# A minibinder against a Planctomycetia carboxypeptidase regulatory-like domain

The target is a carboxypeptidase regulatory-like domain-containing protein from Planctomycetia.

Target sequence: MLKRYYTLALFILVLSILGCTPSDQPQAYPTSGVVLFQGEPMKGGGAISFVPSSSLQGKAAGGEIRKDGTFVMSTYADGDGSIAGKFRVMIVQSVSQEPEMITPDGGGEPIMASGPIETVAKSDRIPFIYADPVKSPITVEITTQGPNDLKIDLKRM

Starting binder: MYYKNSKIMKKLIKKNKKKVKKAKKKLKKEPVKLRFYDKKTNIVYILVFTKSGIYLIPYPKSQ

Predicted complex (target, then binder):
Amino acid sequence: MLKRYYTLALFILVLSILGCTPSDQPQAYPTSGVVLFQGEPMKGGGAISFVPSSSLQGKAAGGEIRKDGTFVMSTYADGDGSIAGKFRVMIVQSVSQEPEMITPDGGGEPIMASGPIETVAKSDRIPFIYADPVKSPITVEITTQGPNDLKIDLKRM
Amino acid sequence: MYYKNSKIMKKLIKKNKKKVKKAKKKLKKEPVKLRFYDKKTNIVYILVFTKSGIYLIPYPKSQ
Repeated sequence: MLKRYYTLALFILVLSILGCTPSDQPQAYPTSGVVLFQGEPMKGGGAISFVPSSSLQGKAAGGEIRKDGTFVMSTYADGDGSIAGKFRVMIVQSVSQEPEMITPDGGGEPIMASGPIETVAKSDRIPFIYADPVKSPITVEITTQGPNDLKIDLKRM
Repeated sequence: MYYKNSKIMKKLIKKNKKKVKKAKKKLKKEPVKLRFYDKKTNIVYILVFTKSGIYLIPYPKSQ
């Protein structure tokens, strides 16, 4: 009899803890754009990330940069965008096509994608500083007012 | 989390020690990236080697 009351009280306490930890994820806002280098679409494609100023203060966004320089940001789901705020932008150019590695759940061997190897000419390669999340000079502000349609123009340094 | 010392980043580094060693050696000339795809979760992980450290960029695979 008394043990049942402890079990019910523990269950109520657990529910209170769950209710007191709001799962209030910041809303993602649609965010896309184009990466340019010297005014022309960046060659080779790559990856882009929005780096929050503190890991405690924000959720980063990431995305693929297509070969035409366009990108769509994702935070929680494909194409949902980025949370609002100010971010440093990390841009990593794919200067040579490397095999895609697929790591299956349960620890299977990575699977290598096949295809022609393409290289970006040296004159089309972006400065290394843009790939450094500490030193990149690019910042963006993502607003709740949308649209967040970005034009990120990288310069030869 | 996904920038430095994340649980996933440590796992990827541990499973791919030879590729990571090669990437660190190449870093002197250009940033190096390795792309990993987790089919179960549909998440792409880009492991980026820079002079300031090793970073991870996760995003869902498009389409």

Nothing here was measured: every structure and every effect on binding is a computed prediction.

## The binder's helices and first two strands

The K19Y mutant is predicted to bind the target better than the starting design. Lys19, in the binder's second helix, only grazes target Met101, whereas tyrosine lies against both Met101 and Pro110. An aromatic ring offers a broad face to these nonpolar side chains, which plausibly explains the gain. Binder Lys33 also acquires a salt bridge to target Glu98. This mutant becomes the baseline, the best design so far, on which swaps are made.

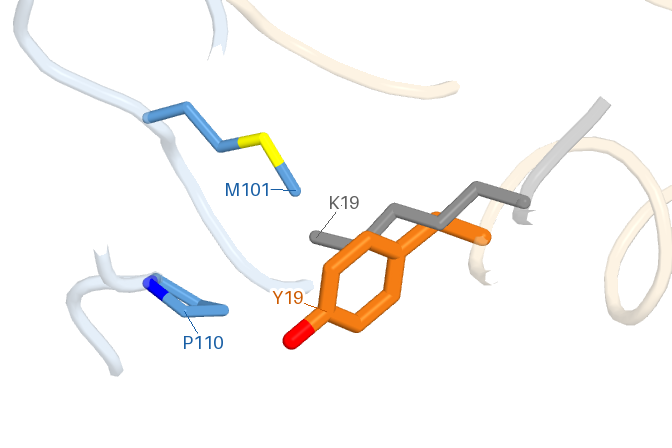
K19Y beside target Met101 and Pro110, with the old side chain in gray, the new one in orange and target residues in blue. These views use one predicted model apiece and draw its polar contacts as dashes; the discussion ignores those that don't recur across predictions.

Y2K leaves predicted affinity about where it was. Tyr2, in the binder's first strand, rests against target Val51, while lysine merely brushes target Ser55. The ring's contact seems to contribute little, and the baseline stays as it is.

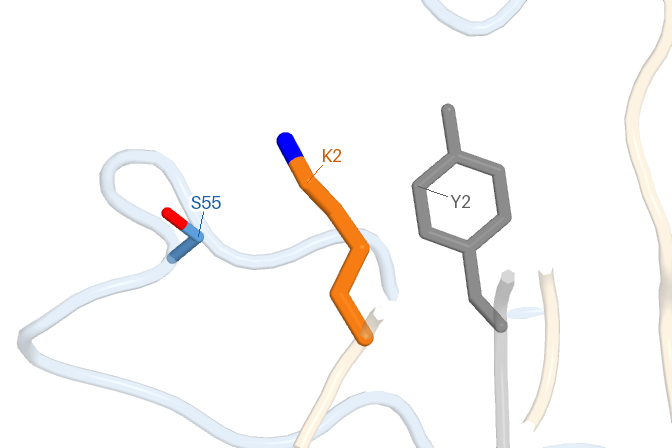
Y2K near target Ser55, with the old binder laid onto the new pose.

Per the model, R35F sharply lowers affinity for the target. Arg35, in the binder's second strand, lies along target Glu100 and forms a salt bridge with it, while its backbone hydrogen-bonds to that of target Met101. Phenylalanine cannot pair with a carboxylate, a likely cause of the loss, although the mutant cannot be placed reliably enough to read its contacts. Arg35 stays.

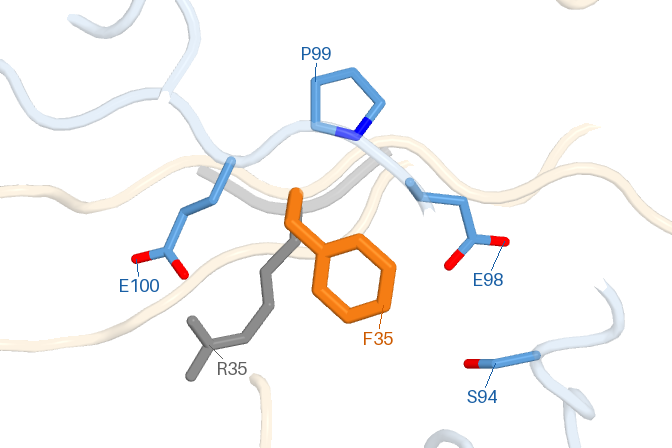
R35F laid onto the earlier design's pose, near target Ser94, Glu98, Pro99 and Glu100.

The L12F mutant is computed to be a far worse binder than the baseline. Leu12, in the binder's first helix, just reaches target Gly106, and phenylalanine finds no lasting contact. Binder Tyr19, Lys33 and Tyr55 lose their respective links to target Pro110, Glu98 and Met90, while binder Lys26 takes over the bridge to Glu98. The larger ring may disturb the binder's own packing, and it is not kept.

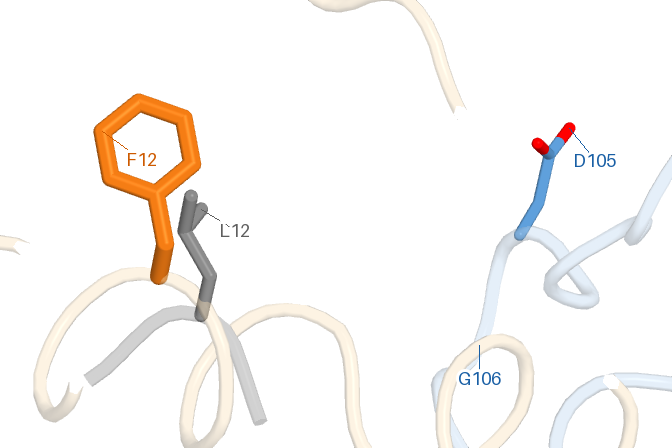
L12F near target Asp105 and Gly106.

R35Y cuts predicted affinity steeply and is set aside. As with phenylalanine, the binder has no dependable position on the target. A hydroxyl on the ring is apparently no substitute for the charge that pairs arginine with target Glu100.

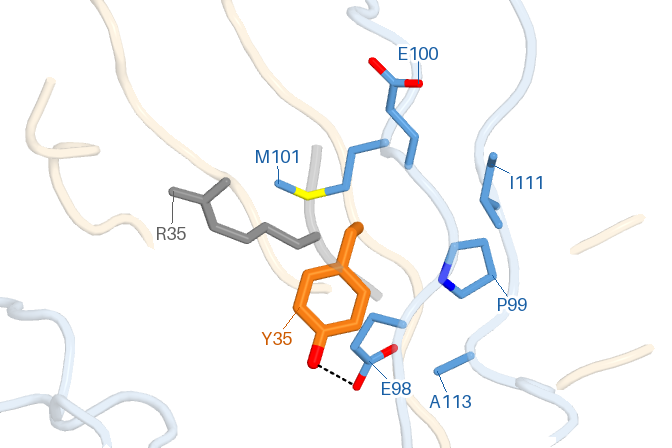
R35Y near target Glu98, Pro99, Glu100 and Met101.

In the model, L12R greatly weakens binding. Arginine gives up leucine's faint touch on target Gly106 without finding a partner, and the binder moves: its Arg35 and Tyr59 gain polar links to target Glu64, and its Tyr19 leaves target Pro110. Since both an aromatic and a charged replacement fare badly, the retained leucine may serve to seat the helix within the binder's fold.

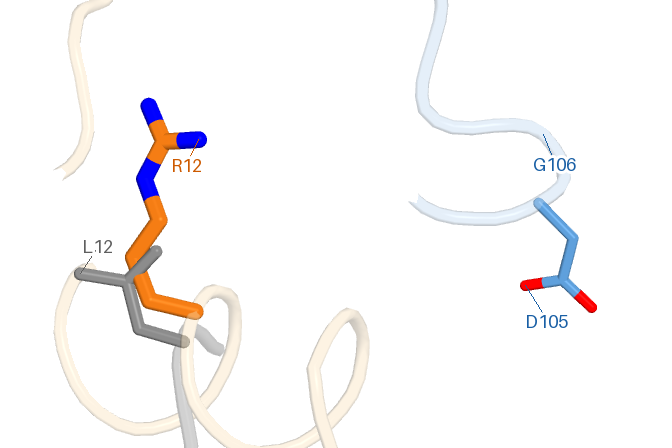
L12R near target Asp105 and Gly106.

## The binder's sheet and tail

The K33N/P60K mutant is predicted to bind less well than the baseline. Lys33, in the binder's second strand, lies across target Gly46 and Val92, hydrogen-bonds to Ser94 and pairs with Glu98; the shorter asparagine keeps only Val92 and bonds to the backbone of target Gln93. In the fourth strand, binder Pro60 nestles against the target loop from Ser74 to Ala77, whereas lysine meets only Asp78. The binder also shifts. Either swap could be responsible, and neither is kept.

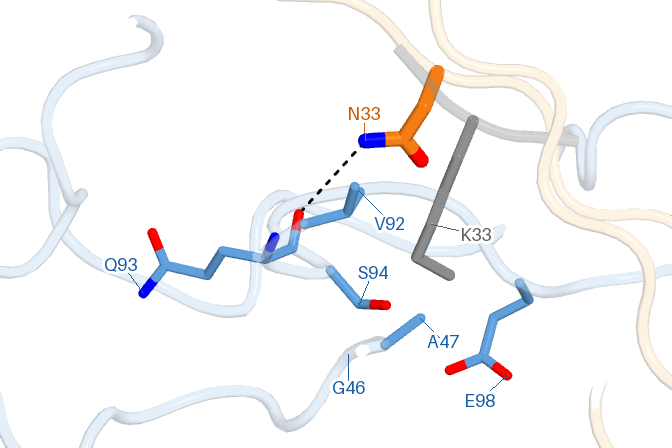
K33N near target Gly46, Val92, Gln93, Ser94 and Glu98.

Y59D brings a large drop in computed affinity. Tyr59, in the binder's fourth strand, covers target Gly62 and Gly63, whose lack of side chains lets a ring approach the backbone. Aspartate removes that cover and may be repelled by nearby target Glu64, though the mutant's placement is too uncertain to tell. Tyrosine stays.

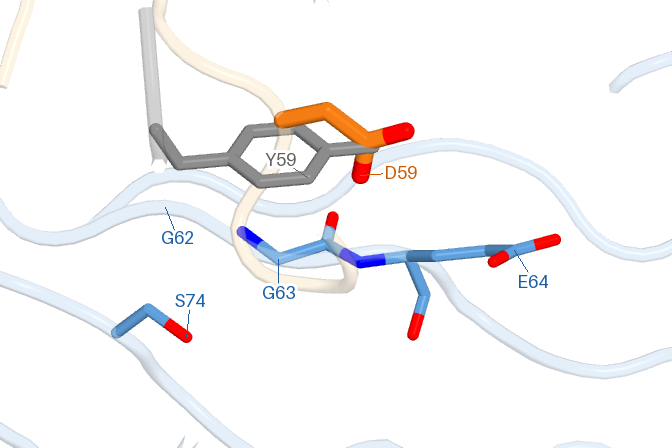
Y59D laid onto the earlier design's pose, near target Gly62, Gly63, Glu64 and Ser74.

According to the model, F36L lowers affinity severely. Both side chains at this second-strand position touch target Met101. Binder Arg35 stops lying along target Glu100 and gains a bridge to Glu64, while binder Leu34 and Lys40 pick up target Met101 and Asp105, respectively. These contacts do not readily explain so large a loss. Phe36 is retained, and may help hold its strand in place.

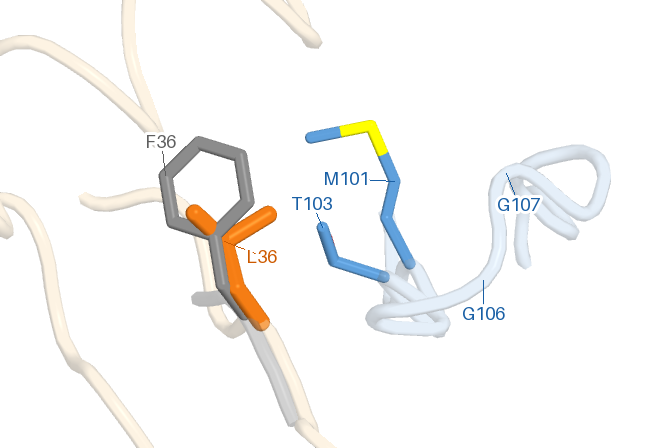
F36L near target Met101, Thr103, Gly106 and Gly107.

The Y19M/P60K mutant is expected to bind far more weakly than the baseline and is dropped. Methionine keeps target Met101 but loses Pro110, and lysine trades proline's fit against target Ser74 to Ala77 for a glancing contact with Asp78. Both mutants containing P60K lose ground, which casts suspicion on that swap without isolating it.

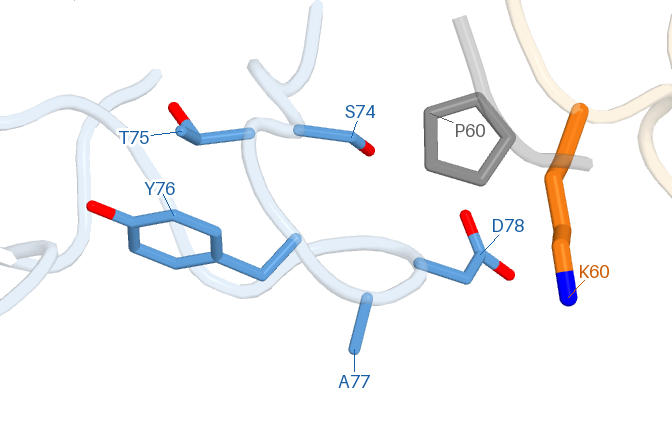
P60K beside the target loop from Ser74 to Asp78.

S62E probably lowers predicted affinity. Ser62, in the binder's tail, hydrogen-bonds to target Asp78 through both backbone and side chain. Glutamate, a poor partner for another acid, forms a salt bridge with target Arg66 instead. The new pair may not repay the lost bonds, and the baseline is unchanged.

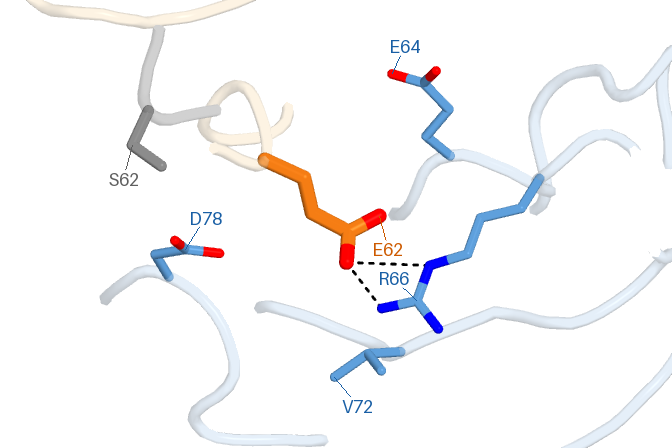
S62E near target Glu64, Arg66, Val72 and Asp78, with the old binder laid onto the new pose.

Per the model, K29R/R35M strongly reduces affinity, and neither swap is kept. Lys29, in the binder's second helix, only skims target Phe128, whereas Arg35 pairs with target Glu100. The mutant has no reliable placement. Loss of the charge at position 35 is the likelier cause, given the two aromatic swaps there, but K29R is not tested alone.

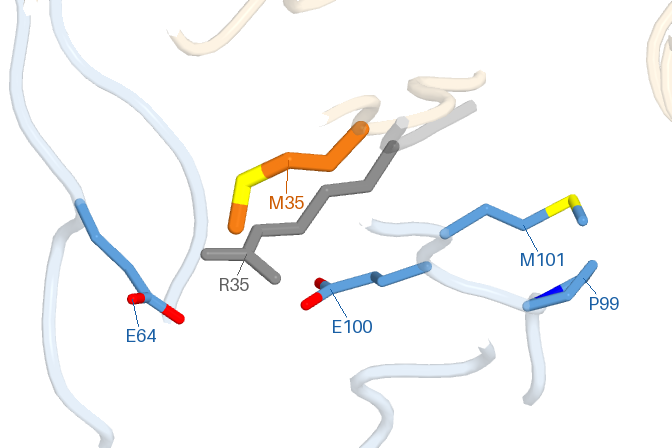
R35M near target Glu64, Pro99, Glu100 and Met101.

## Around target Met90, Val92 and Ala131

The T50I/P58A mutant is predicted to be a better binder than the baseline. In the binder's third strand, Thr50 hardly reaches target Ala131, while the larger isoleucine settles against Asp132. In the fourth, Pro58 has no lasting contact, and alanine lightly touches target Gly62. Added nonpolar bulk may help, as may restoring a backbone NH to the strand; the two cannot be separated. Other contacts rearrange, with binder Arg35 gaining target Ser114 and binder Tyr19 losing target Pro110. Both swaps enter the baseline.

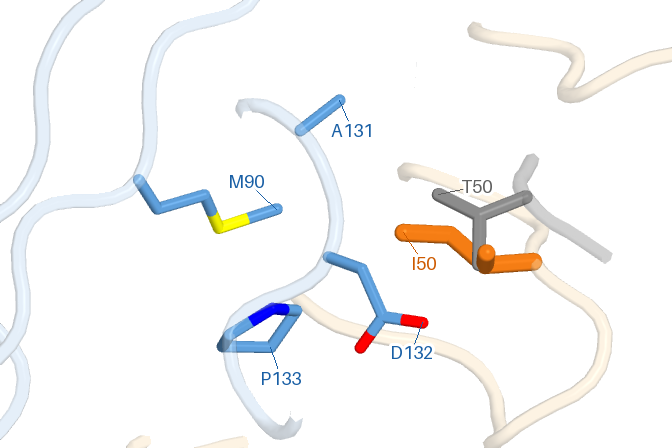
T50I near target Met90, Ala131, Asp132 and Pro133.

D38S/I57N lowers computed affinity by a wide margin. In the binder's second strand, serine sits more closely against target Thr103 than Asp38 does. In the fourth, Ile57 covers target Ala47, Ser49 and Met90, whereas asparagine hydrogen-bonds to Ser49 and the backbone of Ala61, and the binder shifts. Polar bonds may be a poor exchange on this largely nonpolar patch, though D38S could share the blame. Neither is kept.

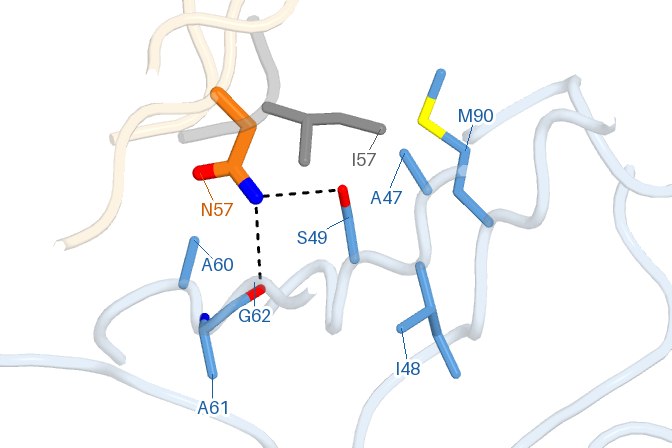
I57N near target Ala47, Ser49, Ala61 and Met90.

In the model, K33F boosts affinity for the target. Lys33 touches target Val92 and pairs with Glu98; phenylalanine gives up the salt bridge but spans Val92 and Ala131. Binder Ile50 now also rests on Ala131, suggesting a small hydrophobic cluster worth more than the charge pair. K33F joins the baseline.

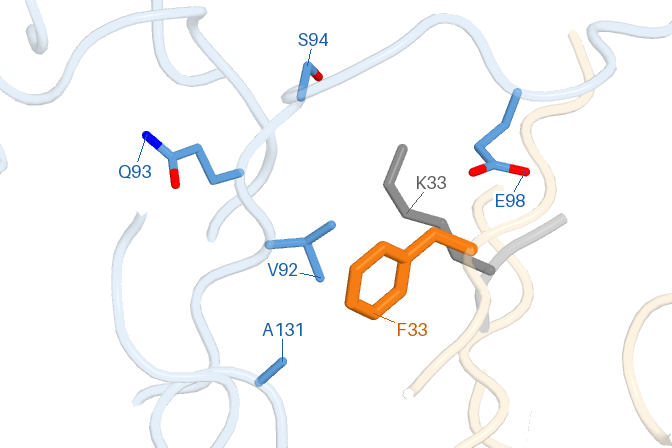
K33F near target Val92, Ser94, Glu98 and Ala131.

## The binder's loops and fourth strand

Made on this baseline, the S62E mutant is predicted to bind about equally well. Ser62 now hydrogen-bonds to target Glu64. Glutamate keeps the backbone bond and pairs with target Arg66, but brings its charge close to Glu64. The binder shifts, losing links from its Tyr19 and Arg35 to target Met101 and the bridge to Glu100. Gains and losses seem to cancel, and serine stays.

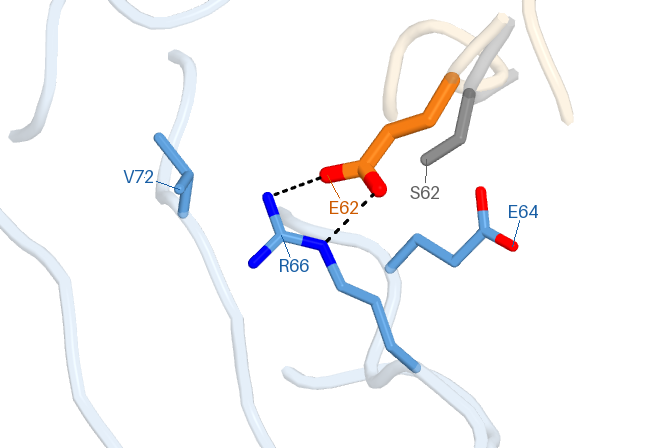
S62E near target Glu64, Arg66 and Val72.

S52P lowers predicted affinity and is not kept. Ser52, in a binder loop, hydrogen-bonds to target Asp132 and touches Val134. Proline, which cannot donate a hydrogen bond, holds neither contact. Its rigidity may also affect the sheet, since binder Arg35 loses its backbone bond to target Met101.

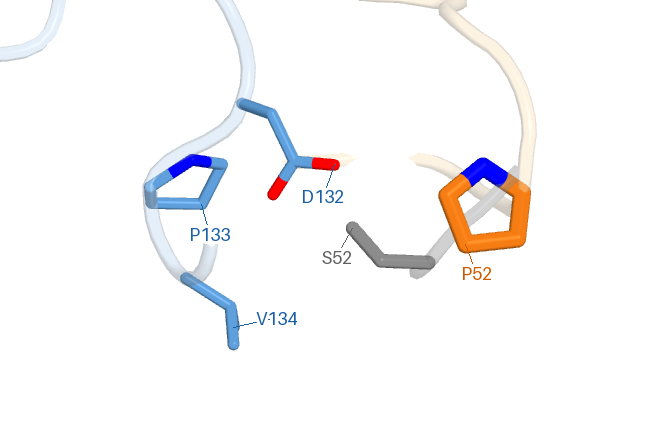
S52P near target Asp132, Pro133 and Val134.

According to the model, I57P weakens binding drastically. Of isoleucine's target partners, Ala47, Ser49 and Met90, proline keeps only Met90. The binder moves, and its Ile50 and Ser52 come away from target Ala131 and Val134. Reduced cover and a distorted strand are both plausible causes, and Ile57 stays.

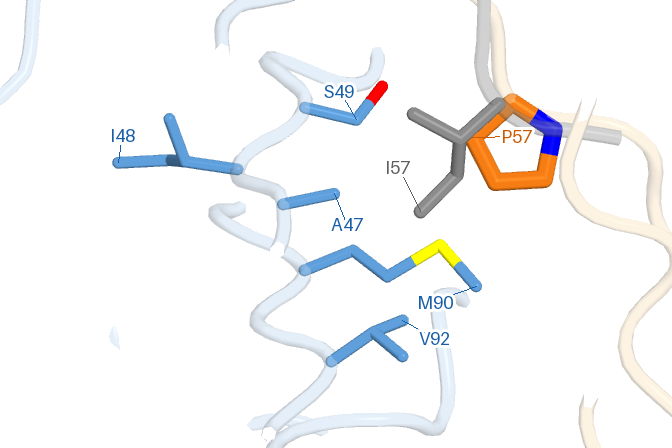
I57P near target Ala47, Ser49, Met90 and Val92.

The E30T mutant is computed to be about as good a binder as the baseline. Glu30, in a binder loop, rests on target Phe128, which threonine only grazes. Binder Arg35 exchanges its bridge to target Glu100 for a hydrogen bond to Ser94, so that bridge alone may not explain arginine's value. The swap is not adopted.

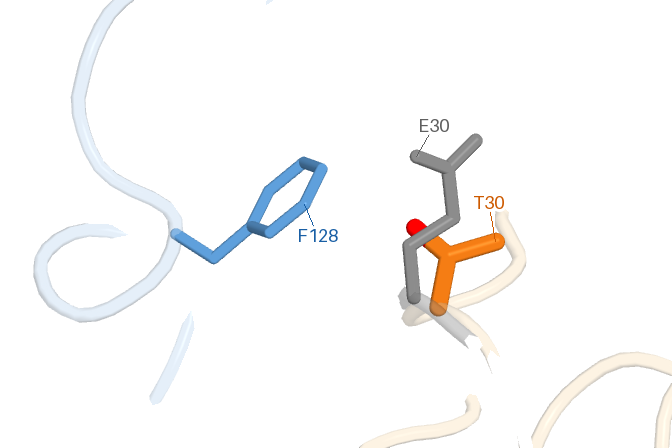
E30T beside target Phe128.

## The whole interface

The best design carries K19Y/K33F/T50I/P58A. It is predicted to bind far better than the starting design, and its interface is modelled with confidence.

Final binder: MYYKNSKIMKKLIKKNKKYVKKAKKKLKKEPVFLRFYDKKTNIVYILVFIKSGIYLIAYPKSQ

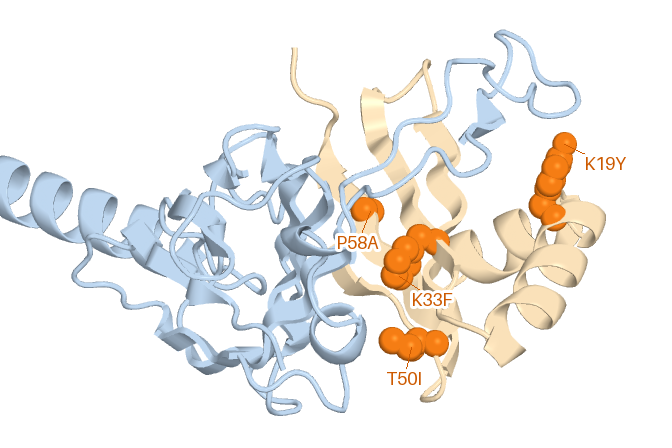
The final complex, with the target in pale blue, the binder in pale orange and the side chains that differ from the start as orange spheres.

The predictions favor a binder whose sheet brings nonpolar side chains to the target: Phe33 against Val92 and Ala131, Val48 on Met90, and Ile57 over Ala47, Ser49 and Met90. Isoleucine at binder position 50 and alanine at 58 are favored as a pair. Aromatic rings suit binder positions 19 and 36, beside target Met101, and position 59, over target Gly62 and Gly63.

The favored polar contacts are backbone bonds from binder Arg35 and Tyr37 to the target stretch from Met101 to Thr103, an arginine side chain at 35 near target Glu100, and a small hydrogen-bond donor at 52 for target Asp132. Leucine at binder position 12, and probably proline at 60, are best retained, while positions 2 and 30 tolerate the swaps tried. The predictions argue against uncharged replacements at 35, aspartate at 59, and proline at 52 or 57.